# Editing a nanobody against HslJ

The target is heat shock protein HslJ from Sinobacterium: MKKILLAALIASTAACSQLNGVTDMMSSDSLVGKWDISSINNEAVNEDSKAYIEFGKDGKVHGNSSCNNFTGGFDIAKMGLDFGPIAGTRKLCDNAANLQETKLLQALPKVSDYGIEDGGLVLKDAEGNTLVKAQRQ

The starting nanobody is: EVQLVESGGGLVQTGGSLRLSCTASGSISIFDAMGWYRQVPGTQYELVAGIEDDGSTQYEDSVKGRFTISRDNAKNTLYLQMNSLKPEDTGMYYCAGLSRAAAKMSWGQGTQVTVSS

Modelled complex:
Amino acid sequence: MKKILLAALIASTAACSQLNGVTDMMSSDSLVGKWDISSINNEAVNEDSKAYIEFGKDGKVHGNSSCNNFTGGFDIAKMGLDFGPIAGTRKLCDNAANLQETKLLQALPKVSDYGIEDGGLVLKDAEGNTLVKAQRQ
Amino acid sequence: EVQLVESGGGLVQTGGSLRLSCTASGSISIFDAMGWYRQVPGTQYELVAGIEDDGSTQYEDSVKGRFTISRDNAKNTLYLQMNSLKPEDTGMYYCAGLSRAAAKMSWGQGTQVTVSS
């Protein structure tokens, strides 16, 4: 009788470990990765834009505005999305790239929520207005 | 709104020098970065030289070692010293200032530089 109960406990332990691993992966993995930015404040990015944002599993974010690189932290633990301070290089580029970068870097601190559907990312403010759209790379 | 006015352009022979000035109607400290751009008609604006508010500079490869950008905050003036000029330096030169807080580029009207062979 005691030997049969030990076998059932082992099976239950393995199932609990798998469920915890899947839950952690699902909660973090949907945002994790590189996203090519397609619009900022509902305006399409410049035609030659290489702008992207990449979310790491370590809670760090980095990207490029098509002009400068940027880095920071992000937090999704409060049922939304918050960026920490964003730092980056500060060189000048062409006129269109300079303006696109400025708009992007002004938009990121306003983000408080996100949505993902069919490989599309939408970053939103607290009122639900769209700030940034991106496509999974 | 800060206005930018360029001066110091003109006709010069190959190997000559010019000094461009860009005078602002107000404090240039509102700009996180300033630069000189040039354009041949029908083309995009090309950044020639840039200077950040911390004094860091950048130059297009074709002008590096020949051109020097500087700014004087007390005089609200941006400069471009242009030495060893070549015919390919011919173009309209624009002063510009970037305010990241305002998400705005401020532009001057331009000054013509013509380098004869």

The site spans a target loop, R90 to D94, and a helical stretch, N95 to Q106. Numbering is sequential along each chain, and residues belong to the nanobody unless marked as the target's. Every structure and binding outcome here is computed, and none is measured. The parent sequence means the best design so far.

## Q58->Y + R100->Y

Q58 in CDR2 hydrogen-bonds to the backbone of target L92, and R100 in CDR3 to that of target R90. Is the double tyrosine mutant better, worse or the same?

Far worse, by prediction, with no reliable binding pose. Either lost bond could matter.

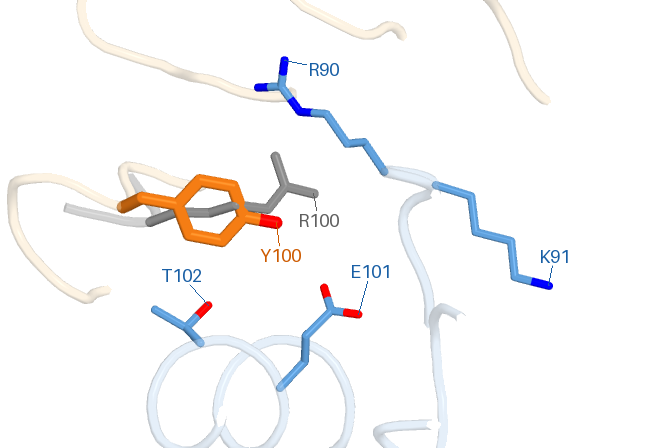
R100->Y overlaid on the parent pose near target R90, K91, E101 and T102, with the old side chain gray, the new orange and the target blue. Here and below, any dashes link polar atoms that lie close in one sampled model; the description keeps to bonds found in a majority of the models.

## D32->W + E52->Q

D32 in CDR1 forms a salt bridge with target R90, which E52 in CDR2 also touches. How does this mutant look for binding?

Poor: predicted binding deteriorates sharply, and no clear pose emerges. Removing two acids beside an arginine is a plausible cause.

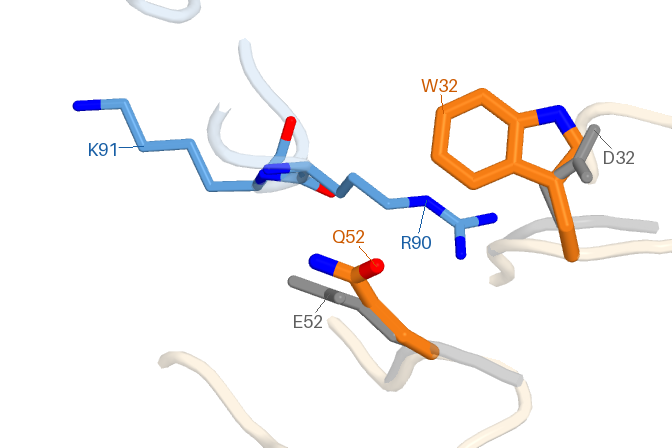
D32->W + E52->Q overlaid on the parent pose near target R90 and K91.

## E52->D

E52 rests against target R90. Does a shorter acid make the nanobody stickier?

No, it is predicted to be about equally sticky, so the parent sequence stays. D52 only grazes the arginine, but keeping the charge may suffice here.

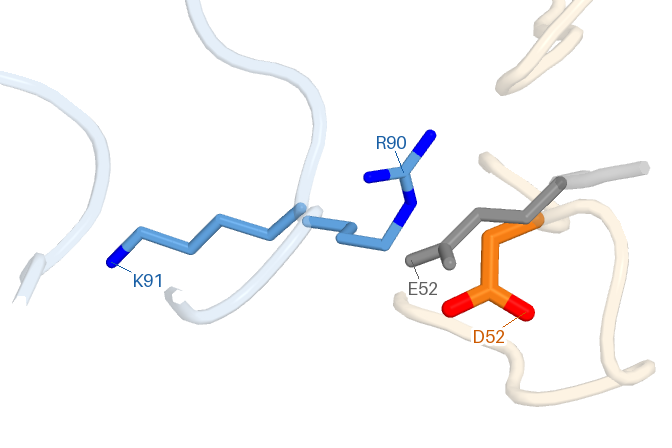
E52->D beside target R90 and K91.

## D53->Y + L98->V

D53 in CDR2 pairs with target R90, while L98 in CDR3 lies against target L92 and N98. Do these edits weaken binding?

Yes, greatly, in a prediction that yields no dependable pose. Lost charge, reduced packing or both could be responsible.

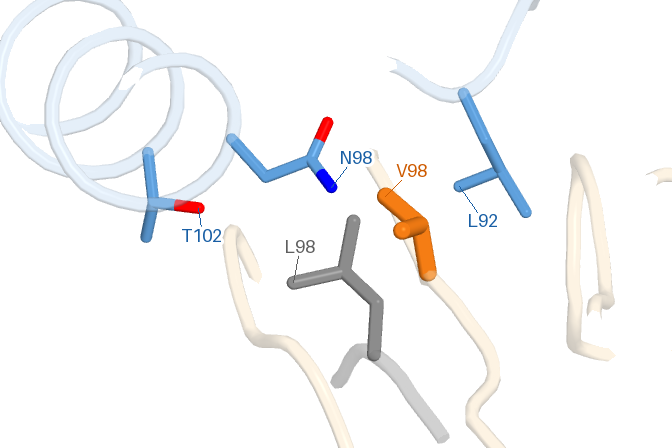
L98->V beside target L92, N98 and T102.

## S56->Q + A103->V

S56 in CDR2 has no steady contact, and A103 in CDR3 touches target T102. How does this mutant compare with the parent sequence?

It is predicted to outperform it, and both edits are kept. V103 reaches target T102 and K103, while Q56 stays unengaged. Binder M105 gains contact with target N95 and N98, though binder A101 loses its backbone bond to target Q106. Fuller helix packing may explain the gain, but neither edit is isolated.

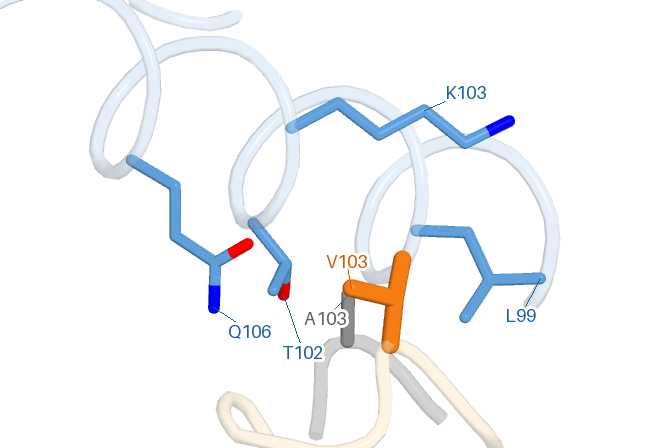
A103->V beside target L99, T102, K103 and Q106.

## A33->I + A101->P

A33 in CDR1 sits against target L92, and A101 in CDR3 brushes target Q106. How do these edits alter the interaction?

The modelled interaction is greatly diminished, with no settled pose. Isoleucine may crowd the leucine, or proline may distort CDR3.

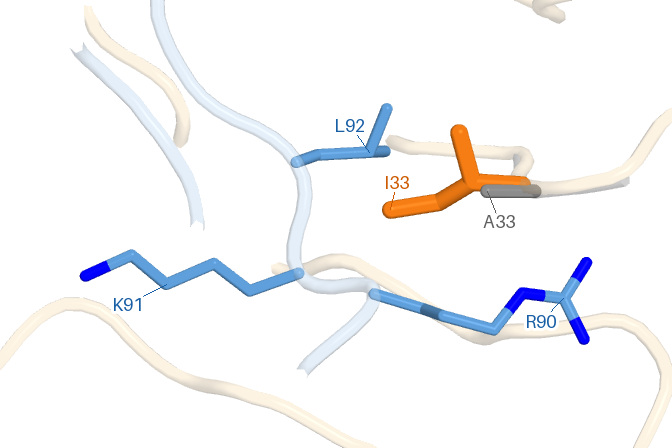
A33->I overlaid on the parent pose near target R90, K91 and L92.

## D53->N + Q58->I

D53 pairs with target R90, while Q58 touches target K91 and hydrogen-bonds to target L92. Is this mutant better, worse or the same?

Much worse in the prediction, and its placement is uncertain. Asparagine lacks the charge and isoleucine's side chain cannot hydrogen-bond, so either may contribute.

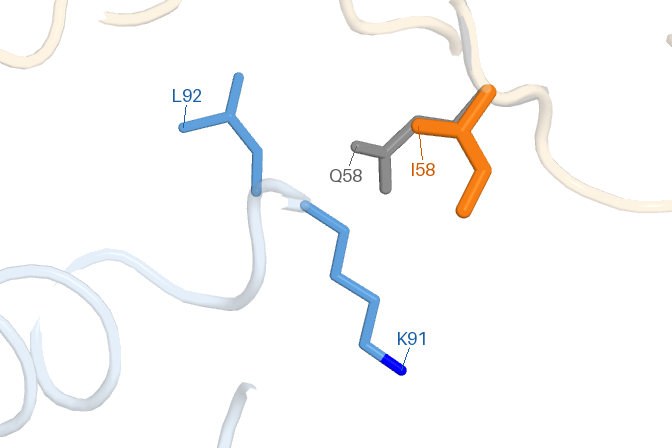
Q58->I overlaid on the parent pose near target K91 and L92.

## G35->A + R100->S

G35 in CDR1 grazes target L92. R100 forms a salt bridge with target E101 and touches target T102. How does this pair look?

Poor: computed binding falls steeply, leaving no credible pose. Serine probably cannot span arginine's contacts, and the added methyl at 35 may cause crowding.

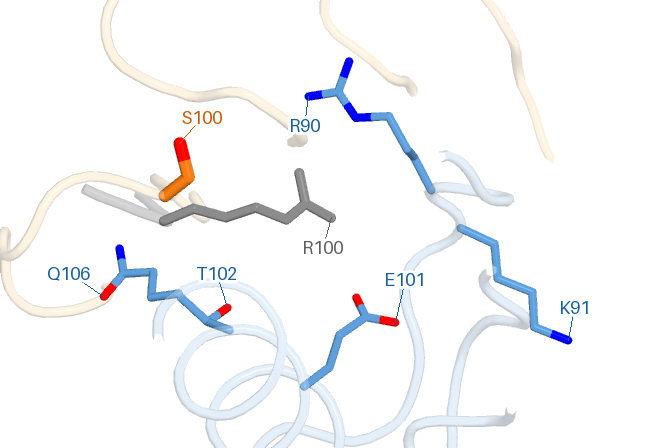
R100->S overlaid on the parent pose near target R90, K91, E101, T102 and Q106.

## D32->W + Q58->W

D32 pairs with target R90, and Q58 lies along target K91 and L92. Do two tryptophans make the nanobody stickier?

No, it is predicted to be far less sticky, with no convincing pose. Large rings may fit badly where smaller polar groups meet the loop.

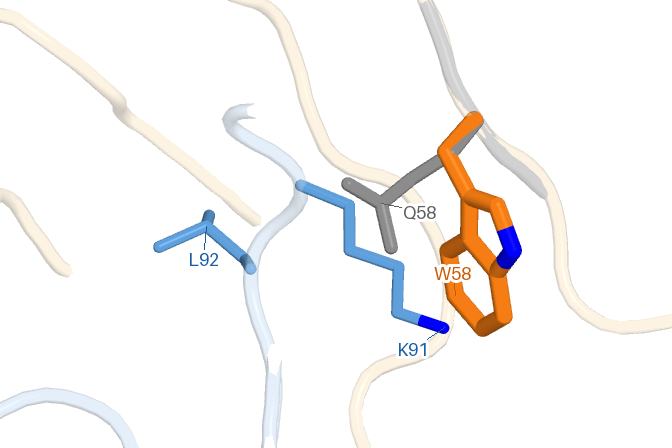
Q58->W overlaid on the parent pose near target K91 and L92.

## Q58->N

Q58 contacts target K91 and L92, bonding to the latter's backbone. Does shortening this amide weaken binding?

No, it strengthens predicted binding and joins the parent sequence. N58 keeps the bond, E52 gains packing and a backbone hydrogen bond with target K91, and framework Y37 now touches target L92. The shorter amide may let the loop settle closer.

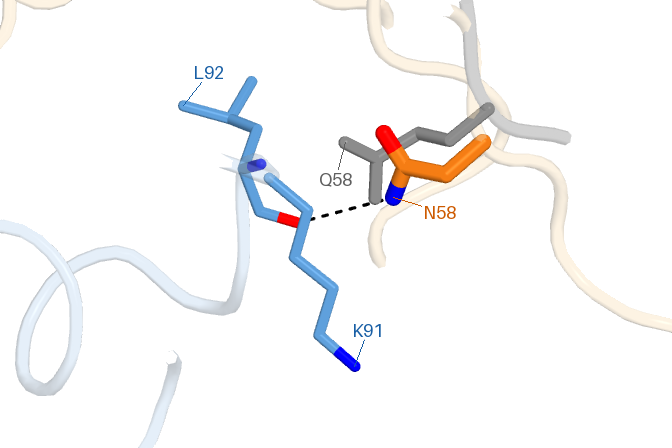
Q58->N beside target K91 and L92.

## D53->Y

D53 forms a salt bridge with target R90. How does tyrosine alone compare with the parent sequence?

It is expected to underperform. Y53 makes no steady contact, D32 also loses its bridge, and the new packing by Y37 and E52 disappears. The acid may help position the target loop.

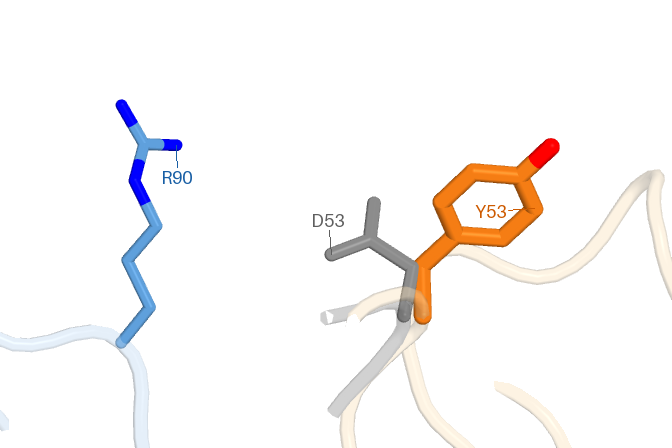
D53->Y beside target R90.

## D53->E

This edit lengthens the acid that pairs with target R90. How does it alter the interaction?

The predicted interaction is diminished. E53 finds no steady partner, suggesting that geometry matters here as well as charge.

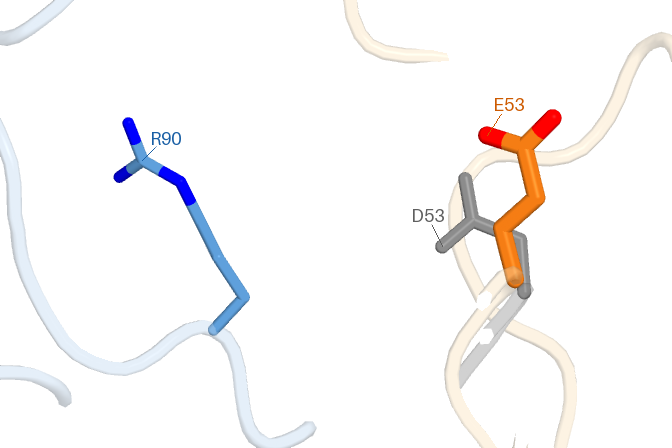
D53->E beside target R90.

## E52->D + M105->L

E52 engages target R90 and K91, and M105 in CDR3 covers target N95, N98 and L99. Is this mutant better, worse or the same?

Far worse, as modelled. D52 keeps only target R90, and binder L105 only target N95. D54 gains a bridge to target R90, while D32 and R100 lose their bonds to it. E52->D is neutral in the starting design, but glutamate now has more contacts to lose, so either edit could be responsible.

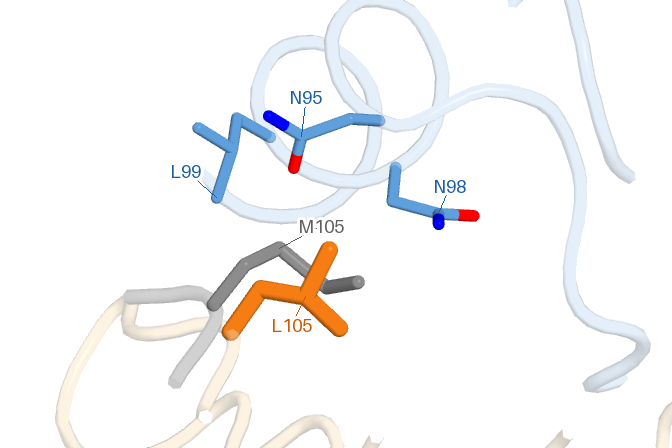
M105->L beside target N95, N98 and L99.

## D32->L

D32 pairs with target R90. How does leucine look in its place?

Poor: predicted binding drops drastically, without a trustworthy pose. A hydrophobic side chain probably suits this charged neighborhood badly.

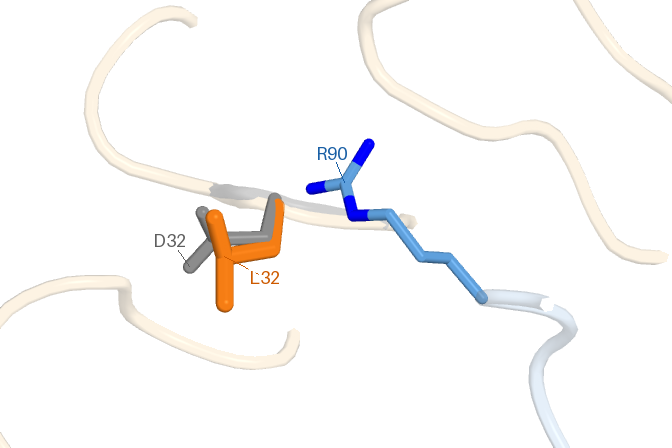
D32->L overlaid on the parent pose near target R90.

## D32->N + R100->Y

D32 pairs with target R90. R100 bonds to that arginine's backbone despite their like charges, and bridges to target E101. Is this mutant stickier?

No, far less sticky by prediction. Y100 touches target R90, T102 and L105 and hydrogen-bonds to target E101, but N32 disengages and N58 loses its bond to target L92. The ring's contacts apparently cannot offset the combined losses.

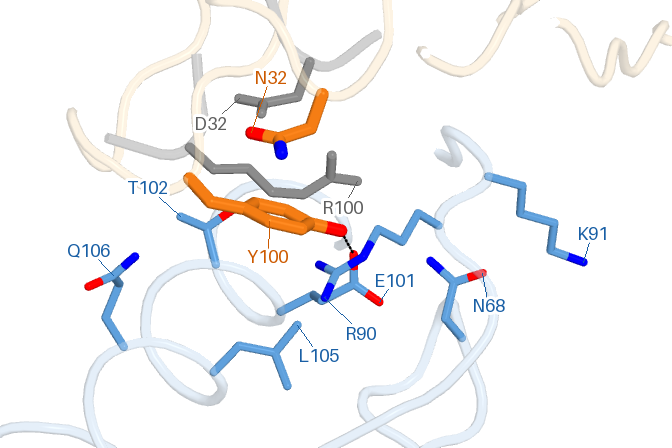
D32->N + R100->Y beside target N68, R90, K91, E101, T102, L105 and Q106.

## D32->F + N58->K

D32 bridges to target R90, and N58 bonds to the backbone of target L92. Do these edits weaken binding?

Yes, severely in the model, which gives no firm pose. Losing the acid may be enough, and lysine could also repel target K91.

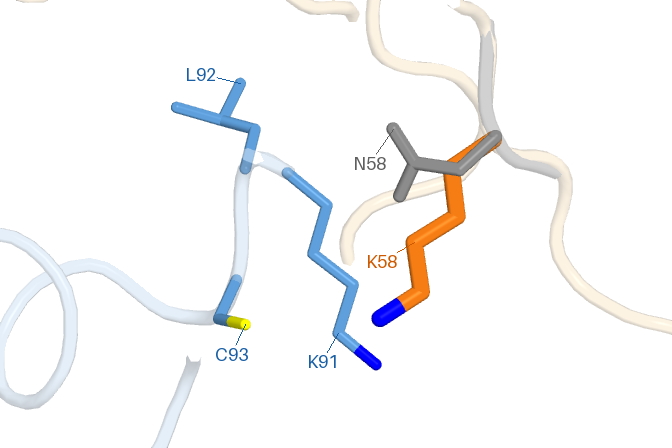
N58->K overlaid on the parent pose near target K91, L92 and C93.

## S99->N + M105->T

S99 in CDR3 has no steady contact, while M105 lies across target N95, N98 and L99. How does this mutant compare with the parent sequence?

It is predicted to outperform it, and both edits carry forward. T105 touches and hydrogen-bonds to target N95, while N99 stays unengaged. The new bond may help, but the D32 bridge and some Y37 and E52 packing are lost, so contacts explain the pair's gain only partly.

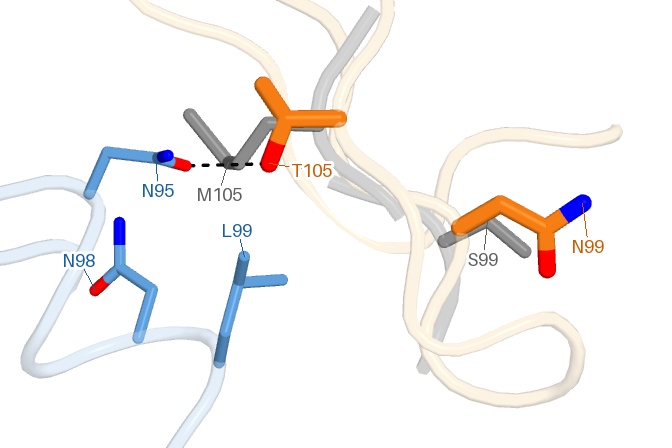
S99->N + M105->T with target N95, N98 and L99.

## G50->V

G50 in CDR2 just brushes target L92. How does valine alter the interaction?

The computed interaction is greatly diminished, with no reliable pose. Valine probably takes space that the target leucine needs.

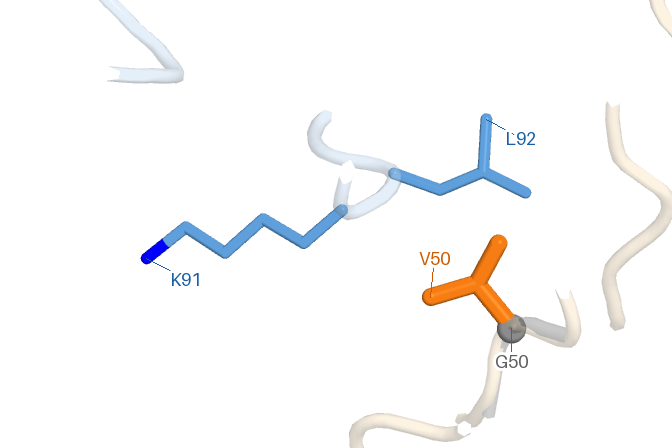
G50->V overlaid on the parent pose near target K91 and L92.

## What does HslJ want from a binder?

The best design carries S56->Q + Q58->N + S99->N + A103->V + M105->T and is predicted to bind far better than the start, with a confidently modelled interface.

Its sequence is: EVQLVESGGGLVQTGGSLRLSCTASGSISIFDAMGWYRQVPGTQYELVAGIEDDGQTNYEDSVKGRFTISRDNAKNTLYLQMNSLKPEDTGMYYCAGLNRAAVKTSWGQGTQVTVSS

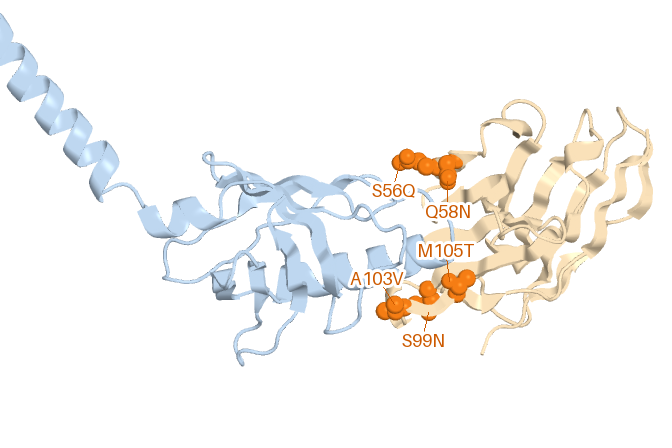
The final complex, with the target pale blue, the nanobody pale orange and the changed side chains as orange spheres.

Around target L92, the predictions favor a hydrophobic lining of binder A33, L47 and L98, with glycines at 35 and 50 apparently leaving room. A short amide at 58 bonds to the loop's backbone.

Near target R90, they favor aspartates at 32 and 53, although neither keeps a steady bridge in the final model. E52 and R100 add hydrogen bonds to the target backbone.

Along the helix, the favored design places V103 against target T102 and K103 and a small polar T105 at target N95, though each arrives with a companion edit. Framework Y37 bonds to target C93 and N98, and W107 rests against target N95.

The predictions argue against leucine at 32, valine at 50 and a longer or aromatic residue at 53. Paired edits suggest, less firmly, avoiding bulk at 33, 35 and 58 and leaving R100 in place.